The starting design is a nanobody that sits against a mostly helical patch of a bacterial recombinase, reaching the end of the target's chain.

Target sequence: MAKKPNKATKELYKKAVNFGCVVCKLHMGVYTEPCIHHLTGAGMGKKSDKIIPLCHTHHQGIEGIHHIGTKKWEKKFGSQSDLAQYFLAQD

Starting design: QVQLVESGGGSVQAGGSLRLSCAASGSIARFLYVGWFRQAPGKEREGVAALNLVGRSTYYADSVKGRFTVSLDNAKNTVYLQMNSLKPEDTALYYCAAVRGKTPRPDDPSEYEYWGQGTQVTVSA

Co-folded model of the target and the binder:
Amino acid sequence: MAKKPNKATKELYKKAVNFGCVVCKLHMGVYTEPCIHHLTGAGMGKKSDKIIPLCHTHHQGIEGIHHIGTKKWEKKFGSQSDLAQYFLAQD
Amino acid sequence: QVQLVESGGGSVQAGGSLRLSCAASGSIARFLYVGWFRQAPGKEREGVAALNLVGRSTYYADSVKGRFTVSLDNAKNTVYLQMNSLKPEDTALYYCAAVRGKTPRPDDPSEYEYWGQGTQVTVSA
């Protein structure tokens, strides 16, 4: 049974949909419908609830973080934490 | 709105060092690029250094390579320009500038959206 999202989570998801894929926006200047990608902190204690919006191509598709692997992906598009910080800082 | 404020300018003798700061009224993390520009009297504004805040790549003009370093301190919400081995020809009004939404040509002032008021750097012989 899925946990009911609170007001802050609903607003964050609306912000993500409005922003579009962060990679498409920053590298190509276009809006592409996103999915929500959740970051995980490694070796530092509690997991981060930070997110970035990524389209299918950059999430699970041919250029996706879950397809080409985190290290190669971040070298090409920027670190997940930098992208999350950038996305969250937008109005 | 967003405001950028430079600080750290001043007068030094040739061979000296200064560190300029660029602070934003909101989070500096909202920008994609921060660039440093300078303008000497009677000259056009020129790009000096720039930092991609997401990819961490840097740009330096040939005239400052090896002497100037741009960096980000997220905790202090500040981008720095460390200027070493200063020369009299580095004398100028120094500006920080920023872009939110797309990659600029890093040395092209027309591609930056937000500008500070500038801080004076004077290098005496």

Residues are numbered sequentially along each chain, not by an antibody scheme. From the binder's CDR1, A29 rests against target Q85, R30 reaches A89, Q90 and D91, and L32 meets L26. In CDR2, V54 lies against target L83 and Y86, and R56 forms a salt bridge with D82. Framework N74 hydrogen-bonds to target Q85, and R100 in CDR3 to Y86 and Q90.

Every structure and binding outcome here is computed, and none has been measured. Each round makes a substitution in the binder and compares the result with the best design so far.

## Round 1: L53H

Q: L53 in CDR2 only grazes target D82. Is the L53H variant predicted to be a tighter or a looser binder?

A: Looser, with no reliable pose predicted. So faint a contact does not explain the loss, though a polar ring may fit poorly within the loop.

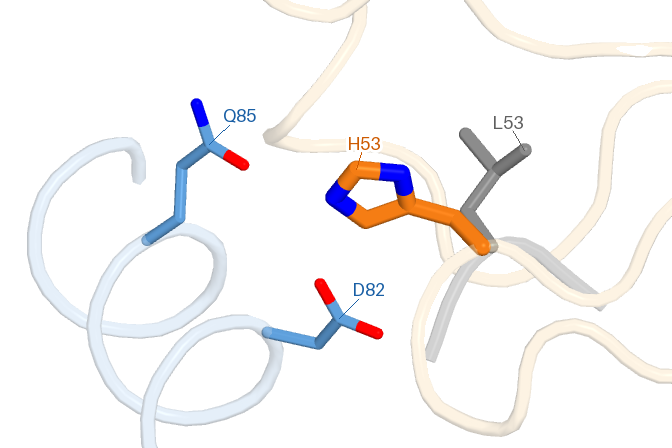
L53H near target D82 and Q85, with the old side chain gray, the new one orange and target residues blue. Dashes in these pictures mark polar contacts in a single prediction; the text follows the consensus of the predictions, so the two can differ.

## Round 2: G101Y

Q: G101 in CDR3 brushes target K25, L26 and Y86. Is a colleague right to expect G101Y to bind more poorly?

A: No, predicted binding is comparable. The tyrosine lies against target F19, K25 and Y86, but added contact need not bring a gain. G101 stays.

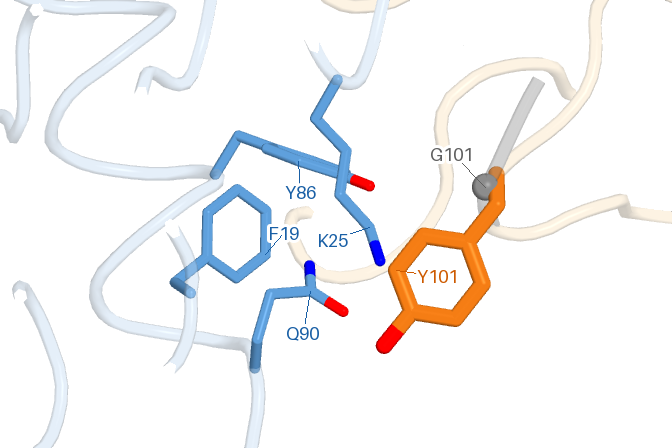
G101Y with target F19, K25, Y86 and Q90.

## Round 3: R30T

Q: R30 in CDR1 lies against target A89, makes a backbone hydrogen bond to Q90 and forms a salt bridge with D91. Is the predicted effect of R30T on affinity positive, negative or null?

A: Strongly negative, and the model cannot place the binder with confidence. Threonine probably lacks the reach and charge that suit the target's acidic end.

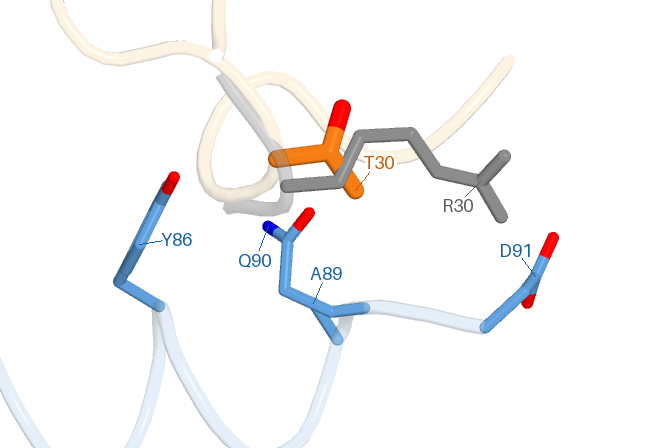
R30T with target Y86, A89, Q90 and D91.

## Round 4: R30L

Q: R30 still spans target A89, Q90 and D91. Is R30L expected to weaken or strengthen the binder's grip?

A: It greatly weakens the predicted grip, again leaving no dependable pose. Leucine offers a hydrophobic surface but cannot pair with D91, which suggests that a long, positive side chain matters here.

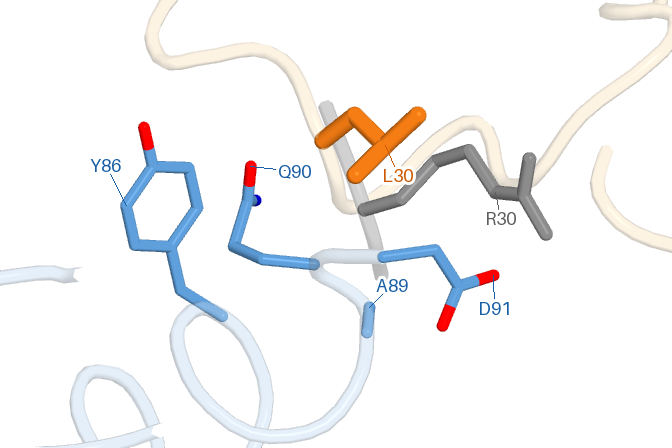
R30L with target Y86, A89, Q90 and D91.

## Round 5: F31Y

Q: F31 in CDR1 makes only glancing contact with target Y86. Does F31Y give tighter or looser binding in the model?

A: Neither; predicted affinity is about the same. Tyrosine grazes Y86 too, and binder R100 now leans against target Q90. Keeping the aromatic ring probably makes this a mild change. F31 stays.

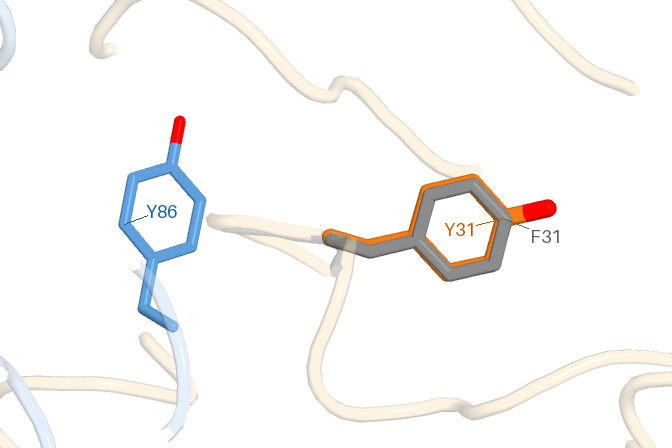
F31Y with target Y86.

## Round 6: V54A

Q: V54 in CDR2 nestles against target L83 and Y86. Do the predictions support a colleague's view that V54A binds more poorly?

A: Yes, predicted binding is far poorer, and no convincing pose emerges. Valine's branched side chain likely fills a hydrophobic hollow that alanine leaves partly empty.

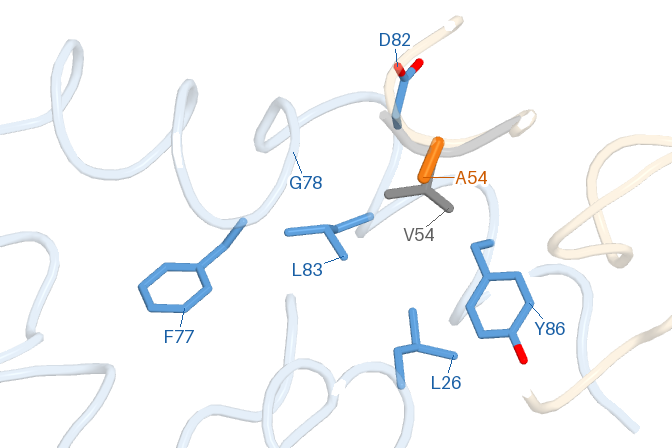
V54A laid onto the earlier design's pose, with target L26, F77, L83 and Y86.

## Round 7: R100N

Q: R100 in CDR3 hydrogen-bonds to target Q90 and, through the backbone, to Y86. Is the computed effect of R100N on affinity positive, negative or null?

A: Positive, and R100N is carried forward. Asparagine hydrogen-bonds to both residues and also sits against Y86. Elsewhere, binder N74 settles against target Q85, and binder K102 gains a hydrogen bond to the backbone of target H27. The compact amide may let CDR3 seat more closely.

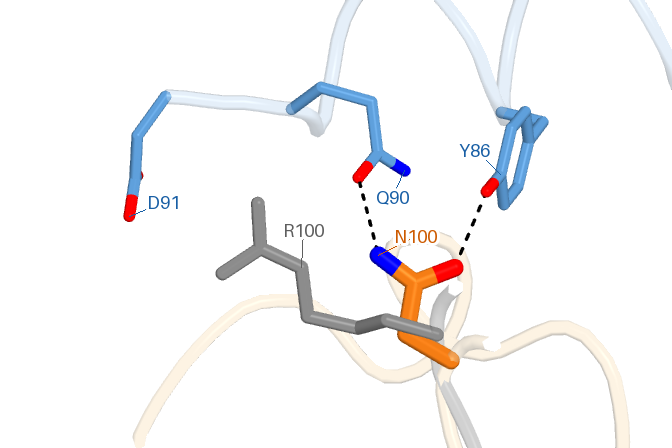
R100N with target Y86, Q90 and D91.

## Round 8: F31M

Q: F31 has just its slight contact with target Y86. Would F31M be predicted to weaken or strengthen the grip?

A: It sharply weakens the modelled grip, and the pose becomes uncertain. Target contacts do not account for this. Since tyrosine is tolerated, an aromatic ring may support the shape of CDR1.

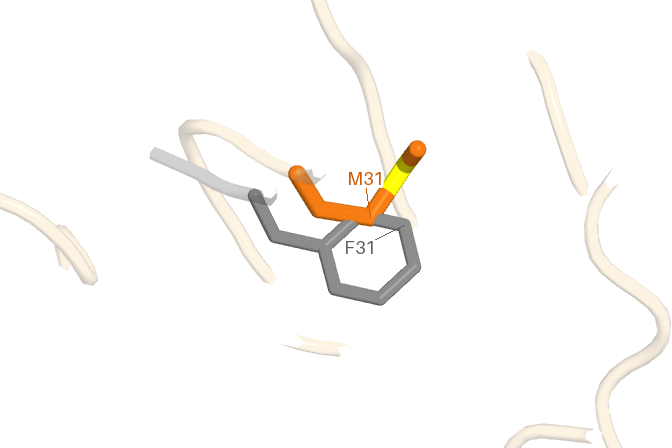
F31M, with no target residue close enough to be drawn.

## Round 9: A29Y

Q: A29 in CDR1 rests against target Q85. Is A29Y predicted to bind more tightly or more loosely than the best design so far?

A: More tightly, and A29Y joins R100N. Tyrosine lies along target D82, Q85 and Y86, hydrogen-bonds to D82 and makes a backbone hydrogen bond to Q90. Binder R30 loses its backbone bond to Q90, and binder N74 its contacts with Q85. Covering the helix with a ring that carries a hydroxyl apparently outweighs those losses.

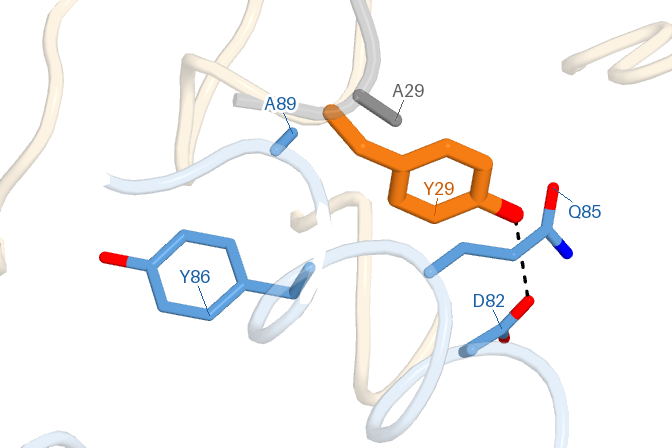
A29Y with target D82, Q85, Y86 and A89.

## Round 10: V54R

Q: V54 now touches target L26, L83 and Y86. A colleague expects V54R to bind more poorly. Does the model agree?

A: Yes, predicted binding falls steeply, with no trustworthy pose. Arginine probably brings too much bulk and charge into a hydrophobic site. Together with V54A, this suggests a need for a closely fitting nonpolar side chain.

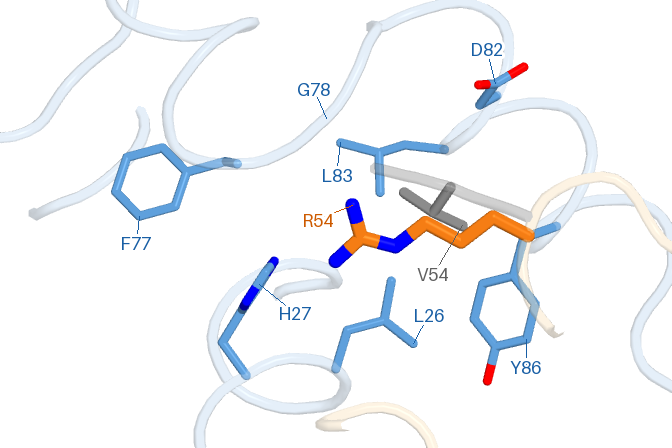
V54R with target L26, H27, F77, L83 and Y86.

## Round 11: G55M

Q: G55 in CDR2 skims target G78. Is the predicted effect of G55M on affinity positive, negative or null?

A: Positive, and G55M is kept alongside A29Y and R100N. Methionine reaches target H27, K76 and F77. Its flexible, nonpolar side chain likely covers surface that glycine leaves open, extending the hydrophobic contact beside binder V54.

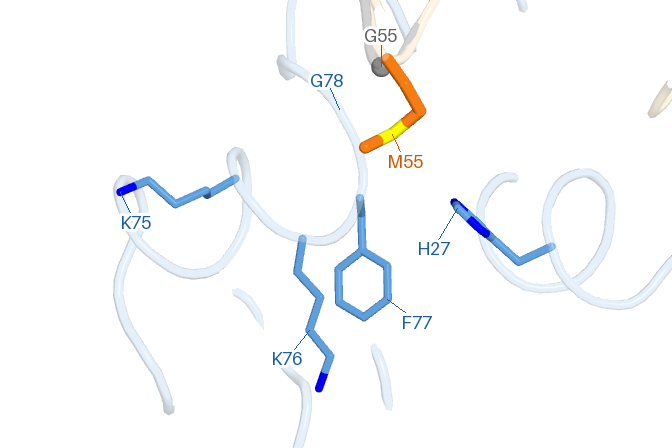
G55M with target H27, K76, F77 and G78.

## Round 12: Y29A

Q: Y29 covers target D82, Q85 and Y86 and hydrogen-bonds to D82 and Q90. Does Y29A weaken or strengthen the modelled grip?

A: It weakens the predicted grip greatly. Alanine touches only Q85. Binder R30 regains its backbone bond to target Q90, and binder N74 its hydrogen bond to Q85, but these apparently cannot replace the tyrosine. Y29 stays.

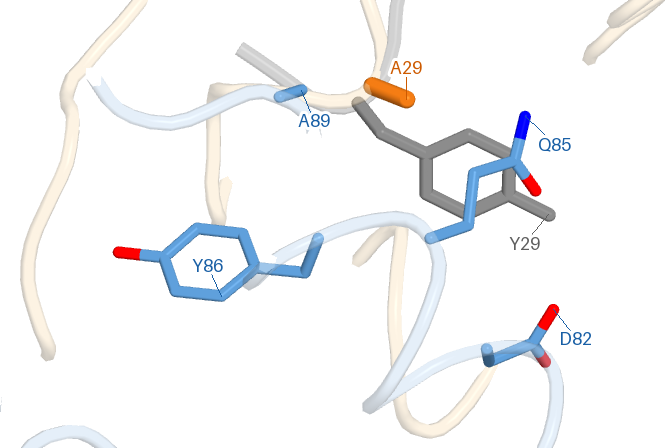
Y29A with target D82, Q85, Y86 and A89.

## Round 13: L53T

Q: L53 remains in faint contact with target D82. Is the L53T variant a tighter or a looser binder in the model?

A: Neither; predicted affinity roughly matches the best design so far. Threonine also grazes D82, and binder L32 gains contact with target Y86. Polarity alone therefore seems not to explain the L53H result, and the ring's shape may matter more. L53 stays.

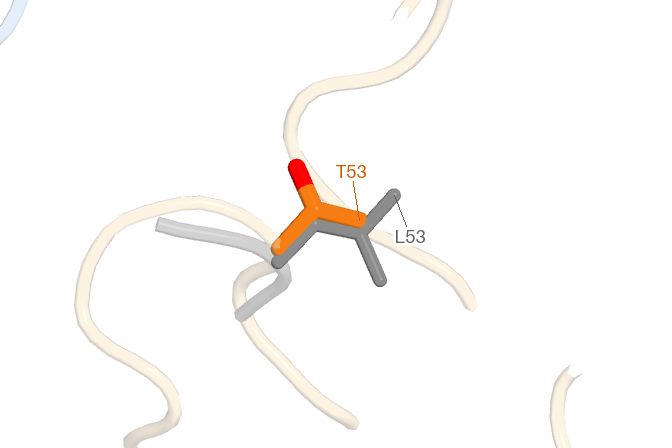
L53T, with no target residue close enough to be drawn.

## Round 14: K102Y

Q: K102 in CDR3 hydrogen-bonds to the backbone of target H27. Is a colleague right that K102Y should be predicted to bind more poorly?

A: Yes, computed binding is much poorer. Tyrosine loses that bond and only brushes target L26. Binder R30 comes away from target A89, and binder N100 no longer lies against Y86, though it gains a backbone bond to it. Lysine's long, flexible hydrogen-bond donor probably helps anchor the loop.

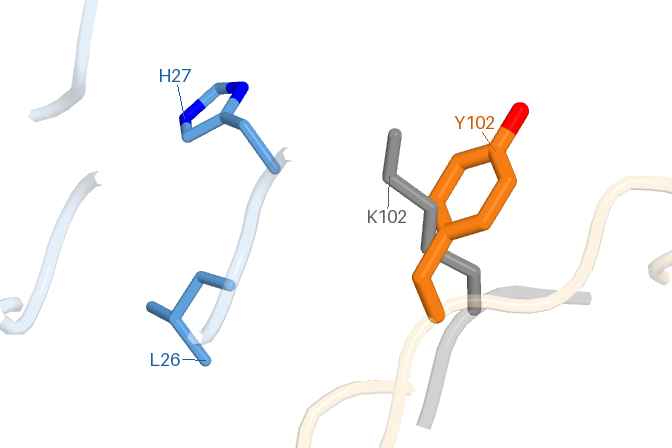
K102Y with target L26 and H27.

## Round 15: E111K

Q: E111 in CDR3 has no consistent contact with the target. Is the computed effect of E111K on affinity positive, negative or null?

A: Essentially null. Lysine makes no lasting contact either, so the charge reversal is probably too far from the interface to matter. E111 stays.

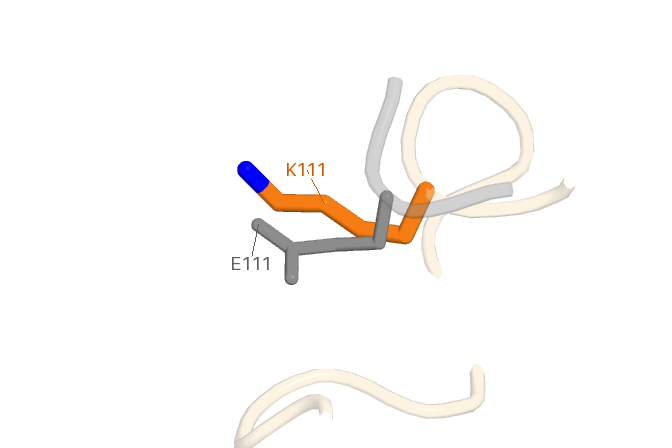
E111K, with no target residue close enough to be drawn.

## Round 16: Y29M

Q: Y29 lies along target D82, Q85 and Y86, with hydrogen bonds to D82 and Q90. Is Y29M expected to weaken or strengthen the grip?

A: It greatly weakens the predicted grip. Methionine touches D82 and Q85 but loses Y86 and the hydrogen bonds. Binder R30 and N74 recover their bonds to target Q90 and Q85, while binder N100 trades close packing with Y86 for a backbone bond. Bulk alone seems insufficient, although the roles of ring and hydroxyl remain unseparated.

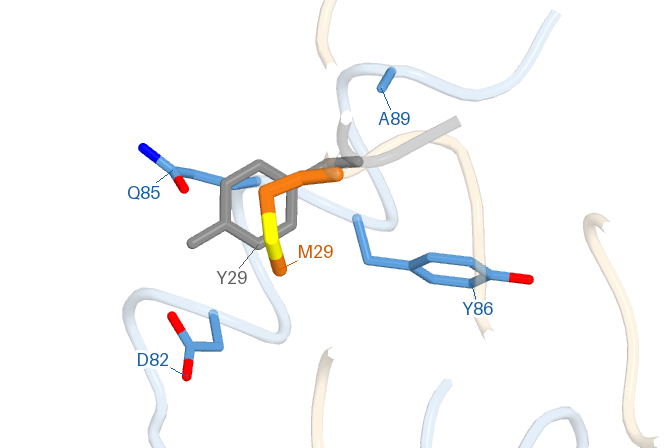
Y29M with target D82, Q85, Y86 and A89.

## Round 17: L53V

Q: L53 sits at the fringe of target D82. Is L53V predicted to be a tighter or a looser binder?

A: Neither; modelled affinity is much the same. Valine skims D82 just as leucine does. The position seems to accept modest branched side chains without profiting from any of them. L53 stays.

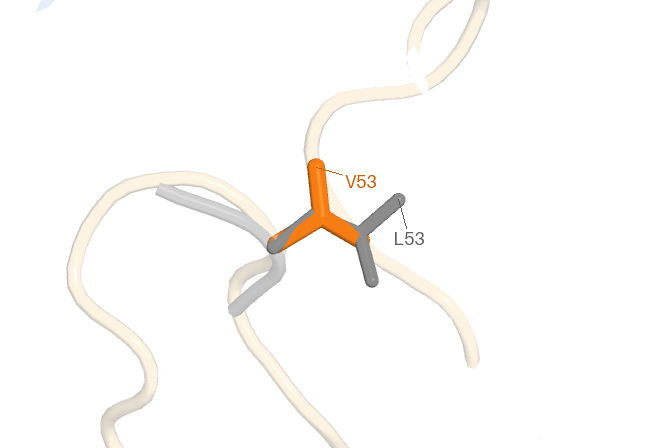
L53V, with no target residue close enough to be drawn.

## Round 18: R30K

Q: In the best design so far, R30's only steady contact is with target A89. Do the predictions bear out a colleague's suspicion that R30K binds more poorly?

A: No, predicted binding is comparable. Lysine gives up A89 and forms a salt bridge with target D91. Unlike threonine and leucine, tried on the starting design, it preserves length and positive charge, which is probably why it is tolerated. R30 stays.

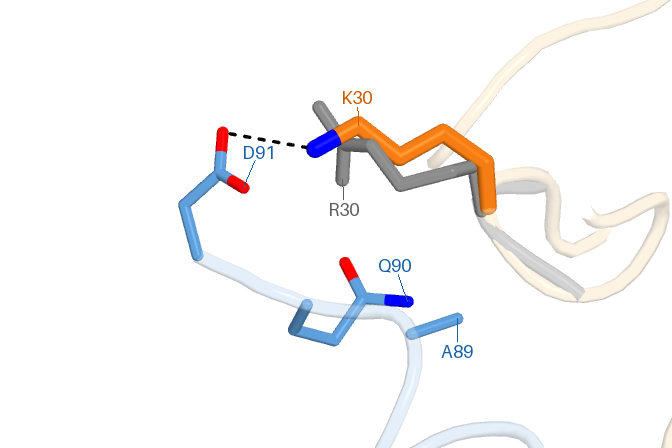
R30K with target A89, Q90 and D91.

## Round 19: R56M

Q: R56 in CDR2 forms a salt bridge with target D82. Is the predicted effect of R56M on affinity positive, negative or null?

A: Strongly negative. Methionine makes only slight contact with D82. It is long but uncharged, so the missing salt bridge is the likely cause. R56 stays.

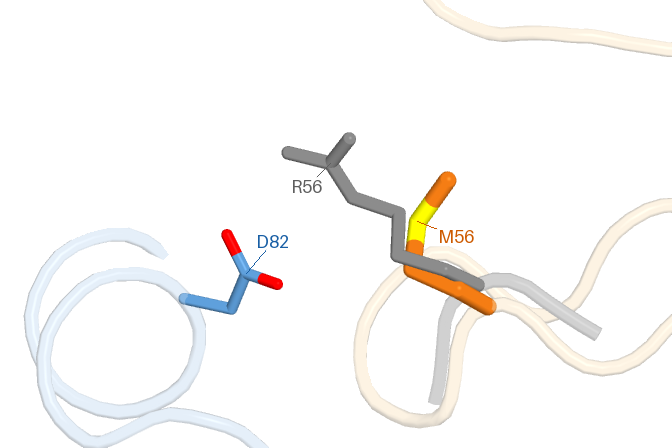
R56M with target D82.

## What this target wants

The best design overall is A29Y+G55M+R100N. It is predicted to bind far better than the starting design, and its modelled interface is moderately confident.

Final design: QVQLVESGGGSVQAGGSLRLSCAASGSIYRFLYVGWFRQAPGKEREGVAALNLVMRSTYYADSVKGRFTVSLDNAKNTVYLQMNSLKPEDTALYYCAAVNGKTPRPDDPSEYEYWGQGTQVTVSA

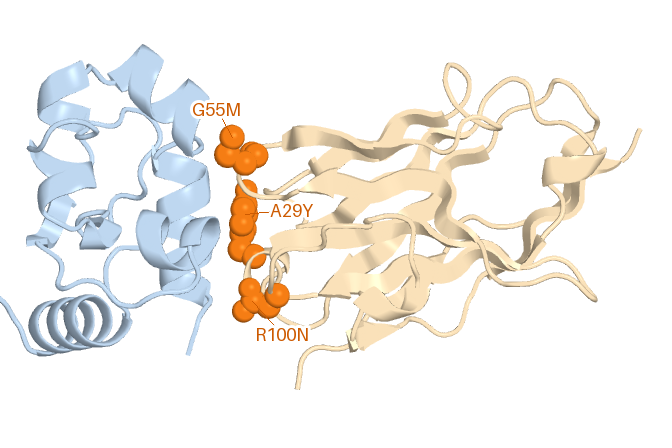
The whole final complex, with the target pale blue, the binder pale orange and the side chains of A29Y+G55M+R100N as orange spheres.

The predictions favor a hydrophobic center. Binder V54 fits against target L26, L83 and Y86, with L32 also meeting L26, and methionine at binder position 55 extends the contact to target H27, K76 and F77.

Around that center, they favor well-matched polar partners. Tyrosine at binder position 29 covers the helix from target D82 to Y86 and hydrogen-bonds to D82, which also pairs with binder R56. Asparagine at binder position 100 engages target Y86 and Q90, and lysine at 102 reaches the backbone of target H27. Binder position 30 suits arginine or lysine near the target's acidic end, and 31 appears to need an aromatic ring despite little target contact.

On the binder, the predictions argue against shrinking or charging V54, removing the positive charge at 30, 56 or 102, putting alanine or methionine at 29, and placing methionine at 31 or histidine at 53. Threonine or valine at 53, tyrosine at 101 and lysine at 111 make little predicted difference.